# Mutational analysis of a minibinder for a DUF3718 protein

The target is a DUF3718 domain-containing protein from Pseudidiomarina, possibly represented here by a single domain. Its binding site is mostly helical, with some loop residues, and mixes nonpolar and charged side chains.

Target sequence: MLLLAAIGTLLPITPVSAQALSGTDELALVFCTYVRDNDSNRLRSKLRAERLRMRDIYSSVRCNDSSLIQFALRHKSYDIGRYIASSVEPEDIQASGDYEWARQHQLLDNPIGQVLRARLTQ

Starting binder, 71 residues: MRRRRGRGTVSDAELEALAEYYRLRRILRRFRDQLPPEVRARIERRIRELEANNREVIAEYRDVFEDMLNQ

The predicted pose of the binder on its target:
């Protein structure tokens, strides 16, 4: 009886730990940090190193429940936010609700808002 | 006087420390009661070391990462 309990304890820990610590979680942390820092150059370099485009990760990364564009707006990260807003598909911006979110928070009168208007009205 | 850290200046070493710090906190949050006591104690000690050695960068980026920890 006691031997079966010991064996079962070892097996469940390993598979769950591997899933909980995927590299995707660390990439999100890195991307959110670069957005908070307004560091467009390091974001571009990281995407290149990972062989990713902004469109590949935009819909899956959240920073404190914000999209990358919304997070850039909150932190006034206008260089990286303009880059992101120019790099993602308009469909992904619309699906994240970024324009309406920015409008409701009165965050459209800035360089990111200018890009959002241009991408979504034309 | 130049401050050690300004906007857009997190070092690679600081980012590695943040990543380890939040990875370990997530392990504890999710698996604390499943960890052998000795393993749990080592993780808790490492977290305290990271906090002691990285107080300013942890405080500055707390708003970036605390919600992700709670998921």
């Amino acid at each position: 009886m006691l031997l079966l309990a010991a064996i079962g304890t070892l097996l469940p820990i390993t598979p769950v730990s591997a899933q909980a610590l995927s590299g995707t979680d660390e990439l999100a942390l890195v991307f959110c940090t670069y957005v908070r820092d307004n560091d467009s150059n390091r974001l571009r370099s990281k995407l290149r190193a990972e062989r990713l485009r902004m469109r590949d990760i935009y819909s899956s990364v959240r920073c404190n429940d914000s999209s990358l564009i919304q997070f850039a707006l909150r932190h006034k990260s206008y260089d990286i936010g303009r880059y992101i807003a120019s790099s993602v598909e308009p469909e992904d911006i619309q699906a994240s609700g970024d324009y309406e979110w920015a409008r409701q928070h009165q965050l459209l009168d800035n360089p990111i808002g200018q890009v959002l208007r241009a991408r979504l009205t034309q | 006087m130049r401050r050690r850290r300004g906007r857009g200046t997190v070092s690679d070493a600081e980012l590695e420390a943040l990543a380890e710090y939040y990875r370990l906190r997530r392990i504890l949050r999710r698996f604390r009661d499943q960890l052998p006591p000795e393993v749990r104690a080592r993780i808790e000690r490492r977290i305290r070391e990271l906090e002691a050695n990285n107080r300013e960068v942890i405080a500055e980026y707390r708003d970036v990462f605390e919600d992700m920890l709670n998921q």

The binder meets this site with an N-terminal loop and two helices. All structures are computed, so every effect on binding is a prediction rather than a measurement. Each mutant is built from, and compared with, the current lead, initially the starting binder.

## 1. E60S

E60S is predicted to be neutral, and the lead is unchanged. On the binder's second helix, E60 forms a salt bridge and a backbone hydrogen bond with target R36. Serine keeps only the hydrogen bond, suggesting that the charge pair is dispensable.

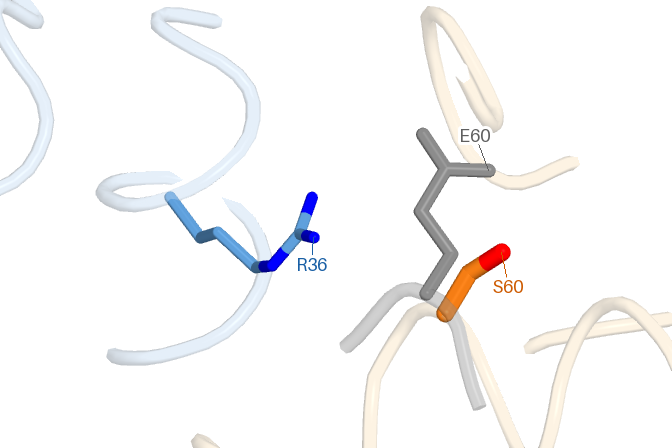
E60S beside target R36, with the old side chain gray, the new one orange and target residues blue. The close-ups each come from a single predicted structure, whose polar contacts are dashed; only those that persist from model to model count as bonds in the text.

## 2. D12S/E60Q/D63F

D12S/E60Q/D63F gives a large predicted loss and is discarded. It removes the acids that pair with target R42 and R36, and puts a bulky ring at binder position 63, which had a backbone hydrogen bond to target N64. The mutant cannot be placed reliably, so the responsible mutation is unclear.

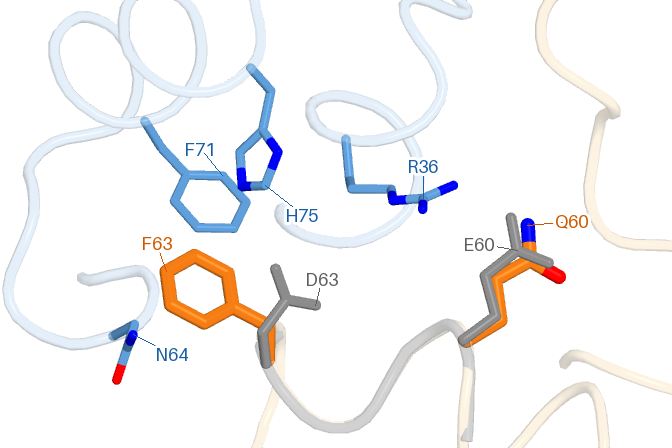
D63F and E60Q with target R36, N64, F71 and H75.

## 3. F31Y

F31Y is predicted to be harmless but is not adopted. Neither ring makes a persistent target contact from this first-helix position, so the added hydroxyl has no evident partner, although the binder shifts.

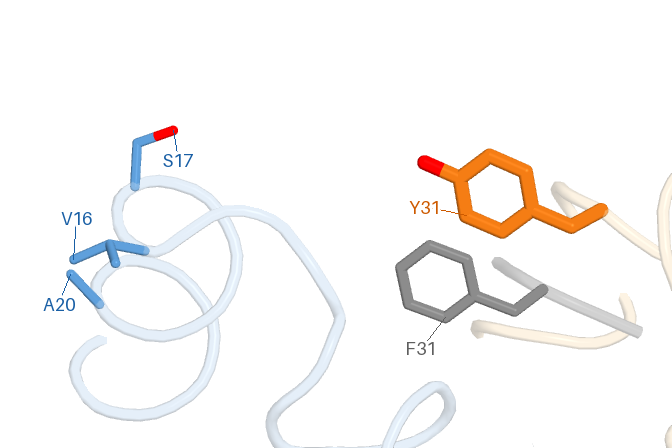
F31Y with target V16, S17 and A20.

## 4. R7S/V10L/V64I

R7S/V10L/V64I is inferior by the score and is set aside. In the binder's loop, serine gives up marginal contacts with target R36 and H75, while leucine still rests on target T33. On the second helix, isoleucine keeps target C32 and F71 but trades R36 for L29. The binder moves and its L15 leaves target T33. The larger side chains may fit less well, though neither is tested alone.

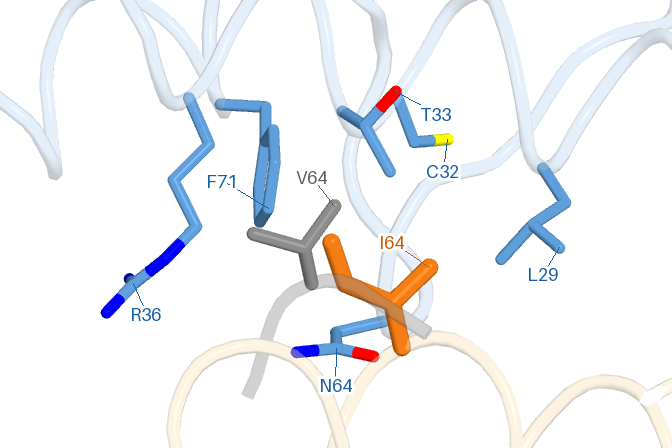
V64I with target L29, C32, T33, R36, N64 and F71.

## 5. S11L/D12N/F31A

The predicted effect of S11L/D12N/F31A is neutral, so the lead stands. At the start of the first helix, asparagine replaces the salt bridge to target R42 with a hydrogen bond. Binder position 11 still only grazes R42, and position 31 remains without a stable partner. An uncharged polar residue seems adequate at position 12, although a new salt bridge between binder R30 and target D25 may compensate.

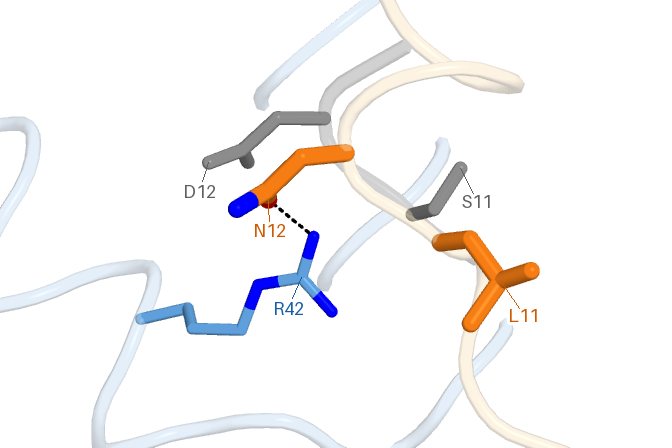
D12N and S11L beside target R42.

## 6. L15Q

L15Q is predicted to be deleterious and is rejected. From the first helix, L15 lies against target V30, T33 and Y34, whereas glutamine retains only V30. This single mutation suggests that the patch favors a branched nonpolar side chain over a polar amide.

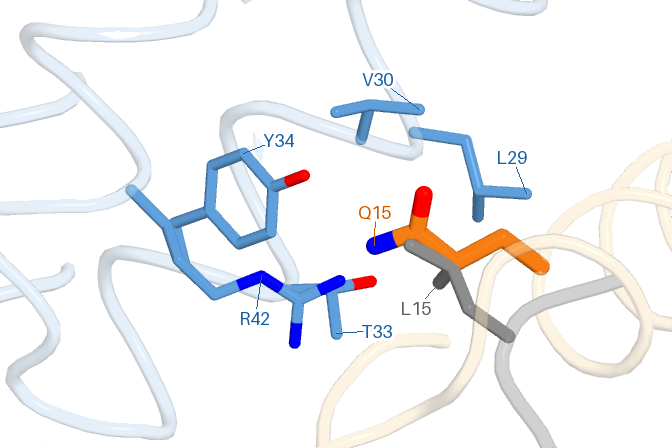
L15Q with target L29, V30, T33, Y34 and R42.

## 7. D63V

D63V yields a predicted gain and becomes the current lead. Aspartate had a backbone hydrogen bond to target N64, while valine sits against target H75. As the binder settles differently, its T9 reaches target D37 and its V64 reaches target T33, although E60 loses its backbone hydrogen bond to target R36. The added packing plausibly outweighs the lost bonds.

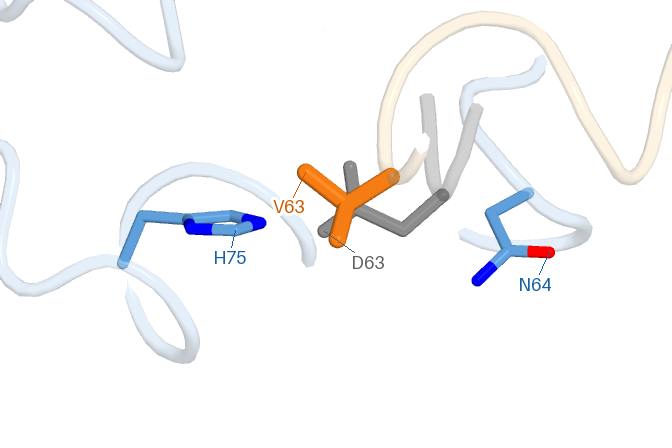
D63V with target N64 and H75.

## 8. V10L/S11P/M68F

V10L/S11P/M68F is predicted to be very harmful and is dropped. Binder V10 had rested on target T33, with backbone hydrogen bonds to D37 and R42, and binder M68 had covered target A28, L29 and C32. No dependable binding arrangement emerges. Proline beside an enlarged residue 10 could distort the loop, but the cause is unresolved.

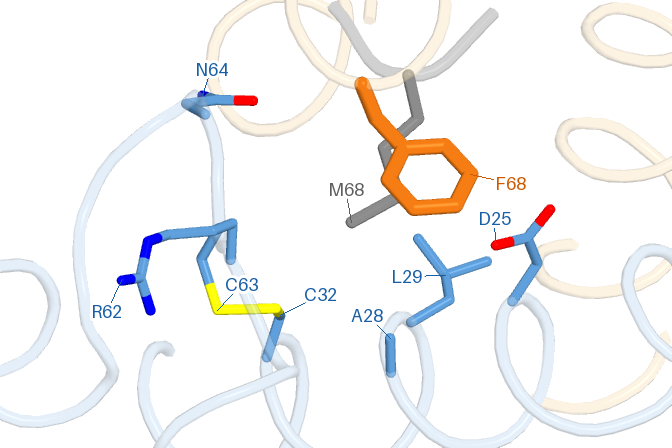
M68F with target D25, A28, L29, C32, R62, C63 and N64.

## 9. A19L/V63E/M68F

A19L/V63E/M68F is far superior by the score and takes over as the current lead. On the first helix, alanine scarcely reached target L29, but leucine spans E26, L29 and V30. Glutamate at binder position 63 replaces packing on target H75 with a hydrogen bond to it and a salt bridge to R74, perhaps because it reaches farther than the original aspartate. Binder F68 lies against target D25 and L29, and Y61 gains a hydrogen bond to target R36.

Fuller nonpolar coverage and the new charge pair may both contribute. Since M68F also appears in mutant 8, it is evidently tolerable in some contexts.

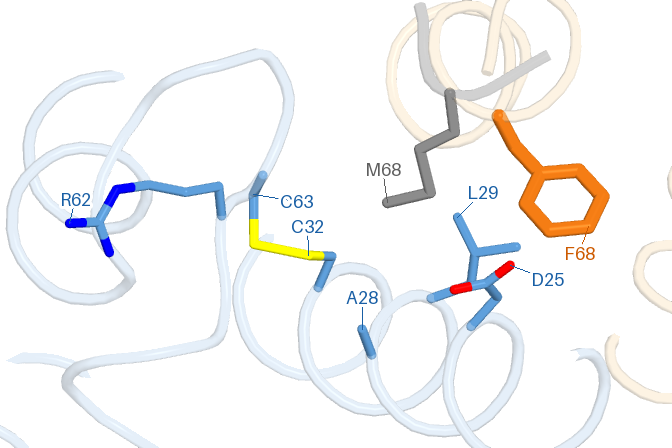
M68F with target D25, A28, L29, C32, R62 and C63.

## 10. L15E/E60D/D67T

A large predicted loss follows L15E/E60D/D67T, which is not kept. Binder E15 gains a hydrogen bond to target Y34 and a salt bridge to R42, but leaves T33. The shorter D60 loses the salt bridge to target R36. T67 hydrogen-bonds to target N64 and removes an acid near target D65. Given the L15Q result, placing a charge on a largely nonpolar patch is a likely cost that the new bonds do not repay.

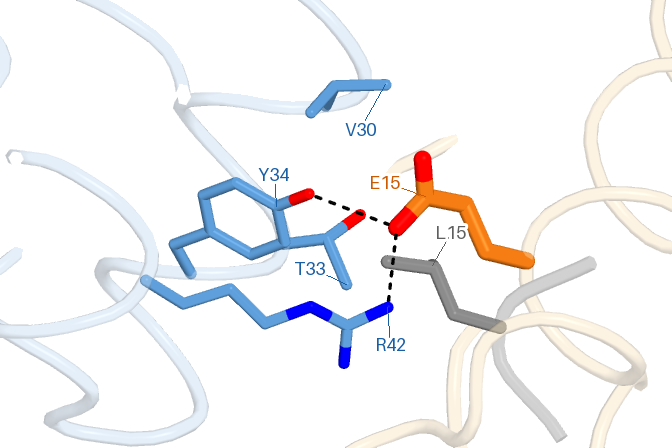
L15E with target V30, T33, Y34 and R42.

## 11. R23Y/E60K/Y61R

R23Y/E60K/Y61R is predicted to be strongly deleterious, leaving the lead in place. Binder R23 had paired with target E26, and Y61 had lain across target T33, R36 and D37, hydrogen-bonding to the last two. The mutant has no trustworthy placement. Two new positive charges near target R36 could be repulsive, and losing either original side chain could also matter.

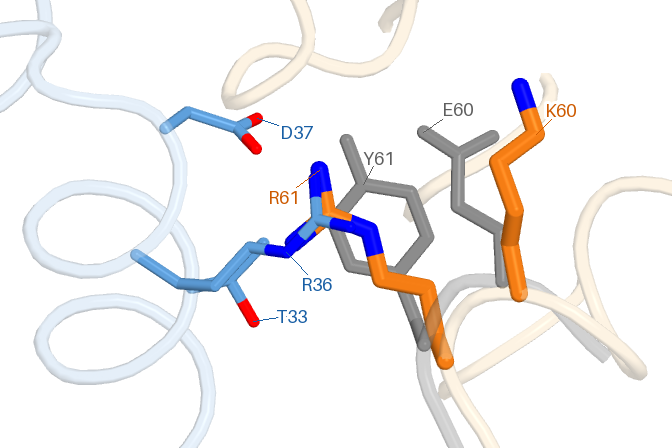
Y61R and E60K overlaid on the lead's pose, with target T33, R36 and D37.

## 12. E60Q/E63L/D67Q

E60Q/E63L/D67Q is predicted to be harmful and is not retained. Binder Q60 only brushes target R36, while L63 exchanges the links to target R74 and H75 for a backbone hydrogen bond to N64. Q67 contacts target C63 and the N64 backbone, and binder L19 slips off target L29. Because E60S was neutral earlier, losing the E63 interactions is a likelier explanation than losing the charge at position 60.

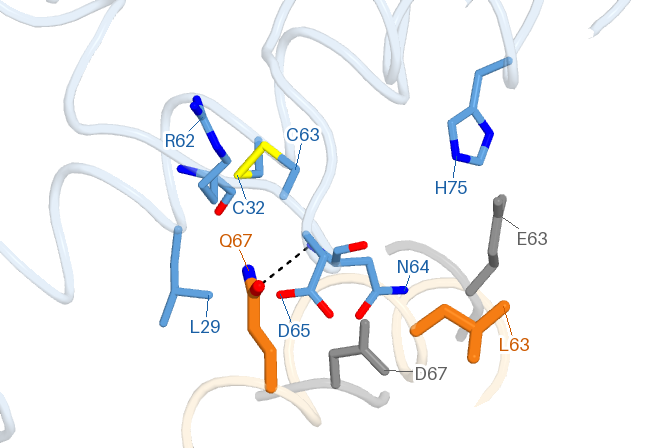
D67Q and E63L with target L29, C32, R62, C63, N64, D65 and H75.

## 13. L15Q/L19R/F68V

By the score, L15Q/L19R/F68V is far inferior and is discarded. Binder Q15 again holds only target V30, R19 makes just glancing contact with target E26 and V30, and the smaller V68 keeps target L29 but loses D25. L15Q was already unfavorable alone, and the other mutations probably strip further cover from the same target helix.

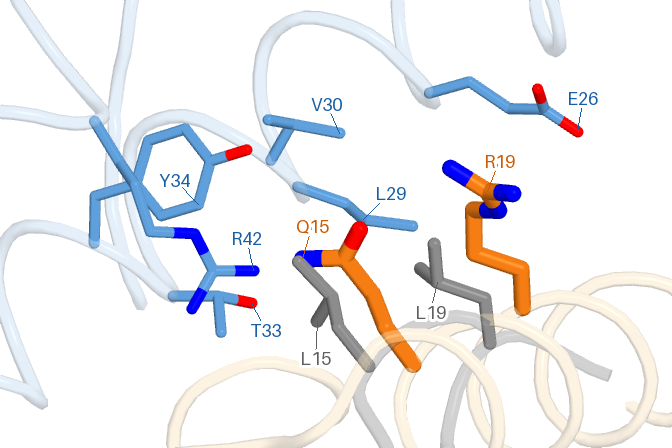
L15Q and L19R with target E26, L29, V30, T33, Y34 and R42.

## 14. V10A/D12P/E63K

V10A/D12P/E63K produces a large predicted loss, and the lead remains. Binder A10 preserves the backbone hydrogen bonds but no longer reaches target T33. P12 touches target R42 without pairing with its charge. K63 loses target R74 and H75, making a backbone hydrogen bond to N64 instead. Lysine is a poor electrostatic match for R74, although its share of the loss cannot be separated.

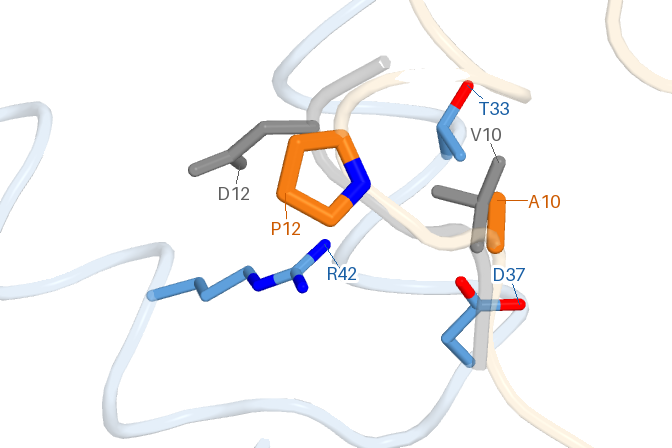
V10A and D12P with target T33, D37 and R42.

## 15. D12N/L15Y/E63K

D12N/L15Y/E63K is predicted to be severely harmful and is rejected. The model finds no convincing placement, so new contacts cannot be assessed. Since D12N was tolerated in mutant 5, suspicion falls on the bulkier tyrosine at the target V30, T33 and Y34 patch, and on the charge reversal near target R74.

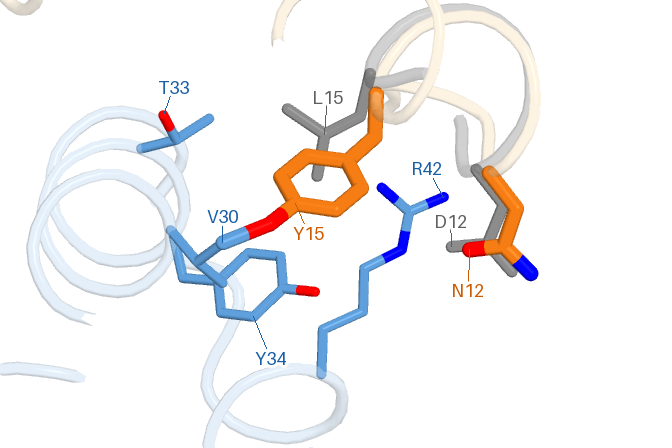
L15Y and D12N with target V30, T33, Y34 and R42.

## 16. G6S/E60A/D67P

G6S/E60A/D67P is predicted to be beneficial and becomes the current lead. Binder loop position 6 has no lasting target contact before or after. A60 exchanges the salt bridge to target R36 for a backbone hydrogen bond. P67 stays against target N64 while removing an acid near target D65, and binder E63 gains packing and a hydrogen bond with N64. Reduced repulsion may help, but it is not isolated here and did not rescue mutants 10 or 12.

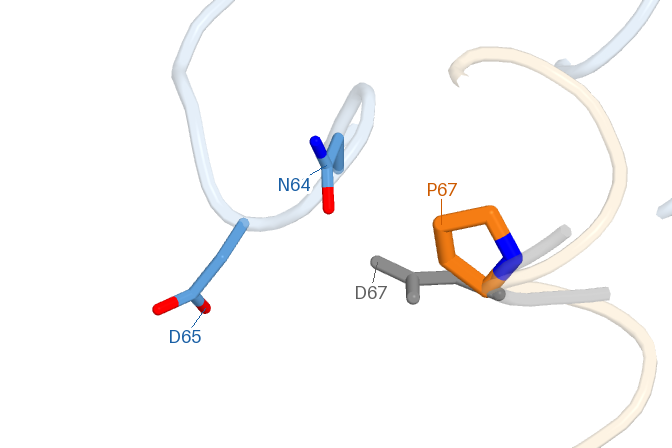
D67P with target N64 and D65.

## 17. R23Y/F31I/Y61P

R23Y/F31I/Y61P brings a large predicted loss and is not adopted. It removes the salt bridge to target E26, the ring that now touches target Q19, and the tyrosine spanning target T33, R36 and D37. No reliable complex is obtained, and proline may also disrupt the second helix. As in mutant 11, binder R23 and Y61 change together, so their individual importance remains uncertain.

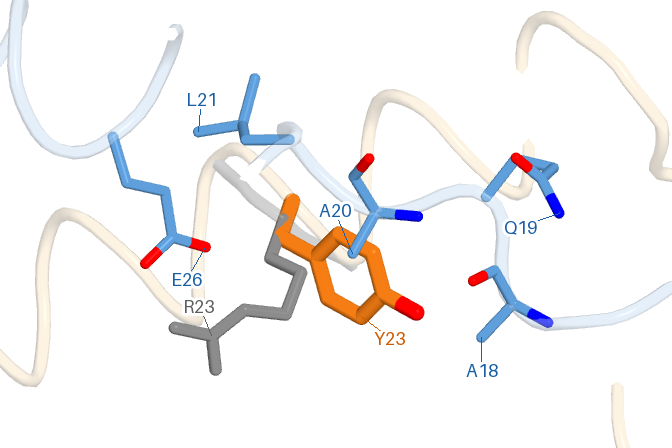
R23Y overlaid on the lead's pose, with target A18, Q19, A20, L21 and E26.

## The final design and the preferences of the site

Mutant 16 is the best design overall, with a confidently modeled interface and a large predicted gain over the start. It carries G6S, A19L, E60A, D63E, D67P and M68F.

Final sequence: MRRRRSRGTVSDAELEALLEYYRLRRILRRFRDQLPPEVRARIERRIRELEANNREVIAAYREVFEPFLNQ

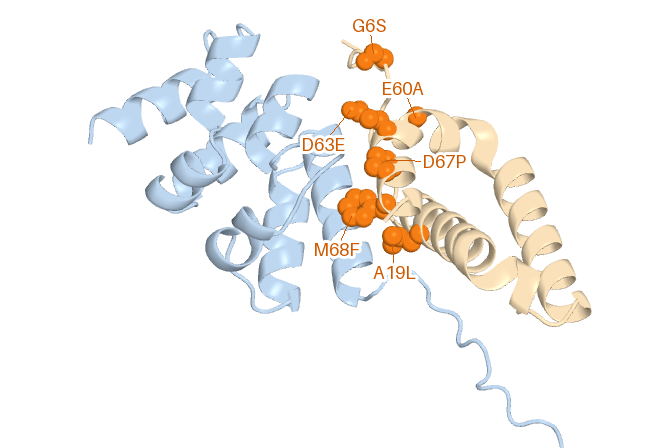
The final complex, with the target pale blue, the binder pale orange and side chains that differ from the start as orange spheres.

The predictions favor nonpolar coverage of the target helix running from L29 to Y34. The clearest case is leucine at binder position 15, against target V30, T33 and Y34. Binder L19, F65 and F68 gather around target L29, V10 covers target T33, and V64 meets target C32, R36 and F71. Tyrosine at binder position 61 offers both packing and hydrogen bonds to target R36 and D37.

Around this core, the favored design pairs binder E63 with target R74 and H75, and binder R23 and R26 with target E26 and D25. Position 12 appears to accept aspartate or asparagine opposite target R42, while position 60 can be small and uncharged. An uncharged residue at position 67 may suit the neighborhood of target D65.

The predictions disfavor polar replacements for binder L15. On the weaker evidence of combined mutations, they also argue against arginine at binder position 19, lysine at 63, resizing V10, and replacing R23 and Y61 together.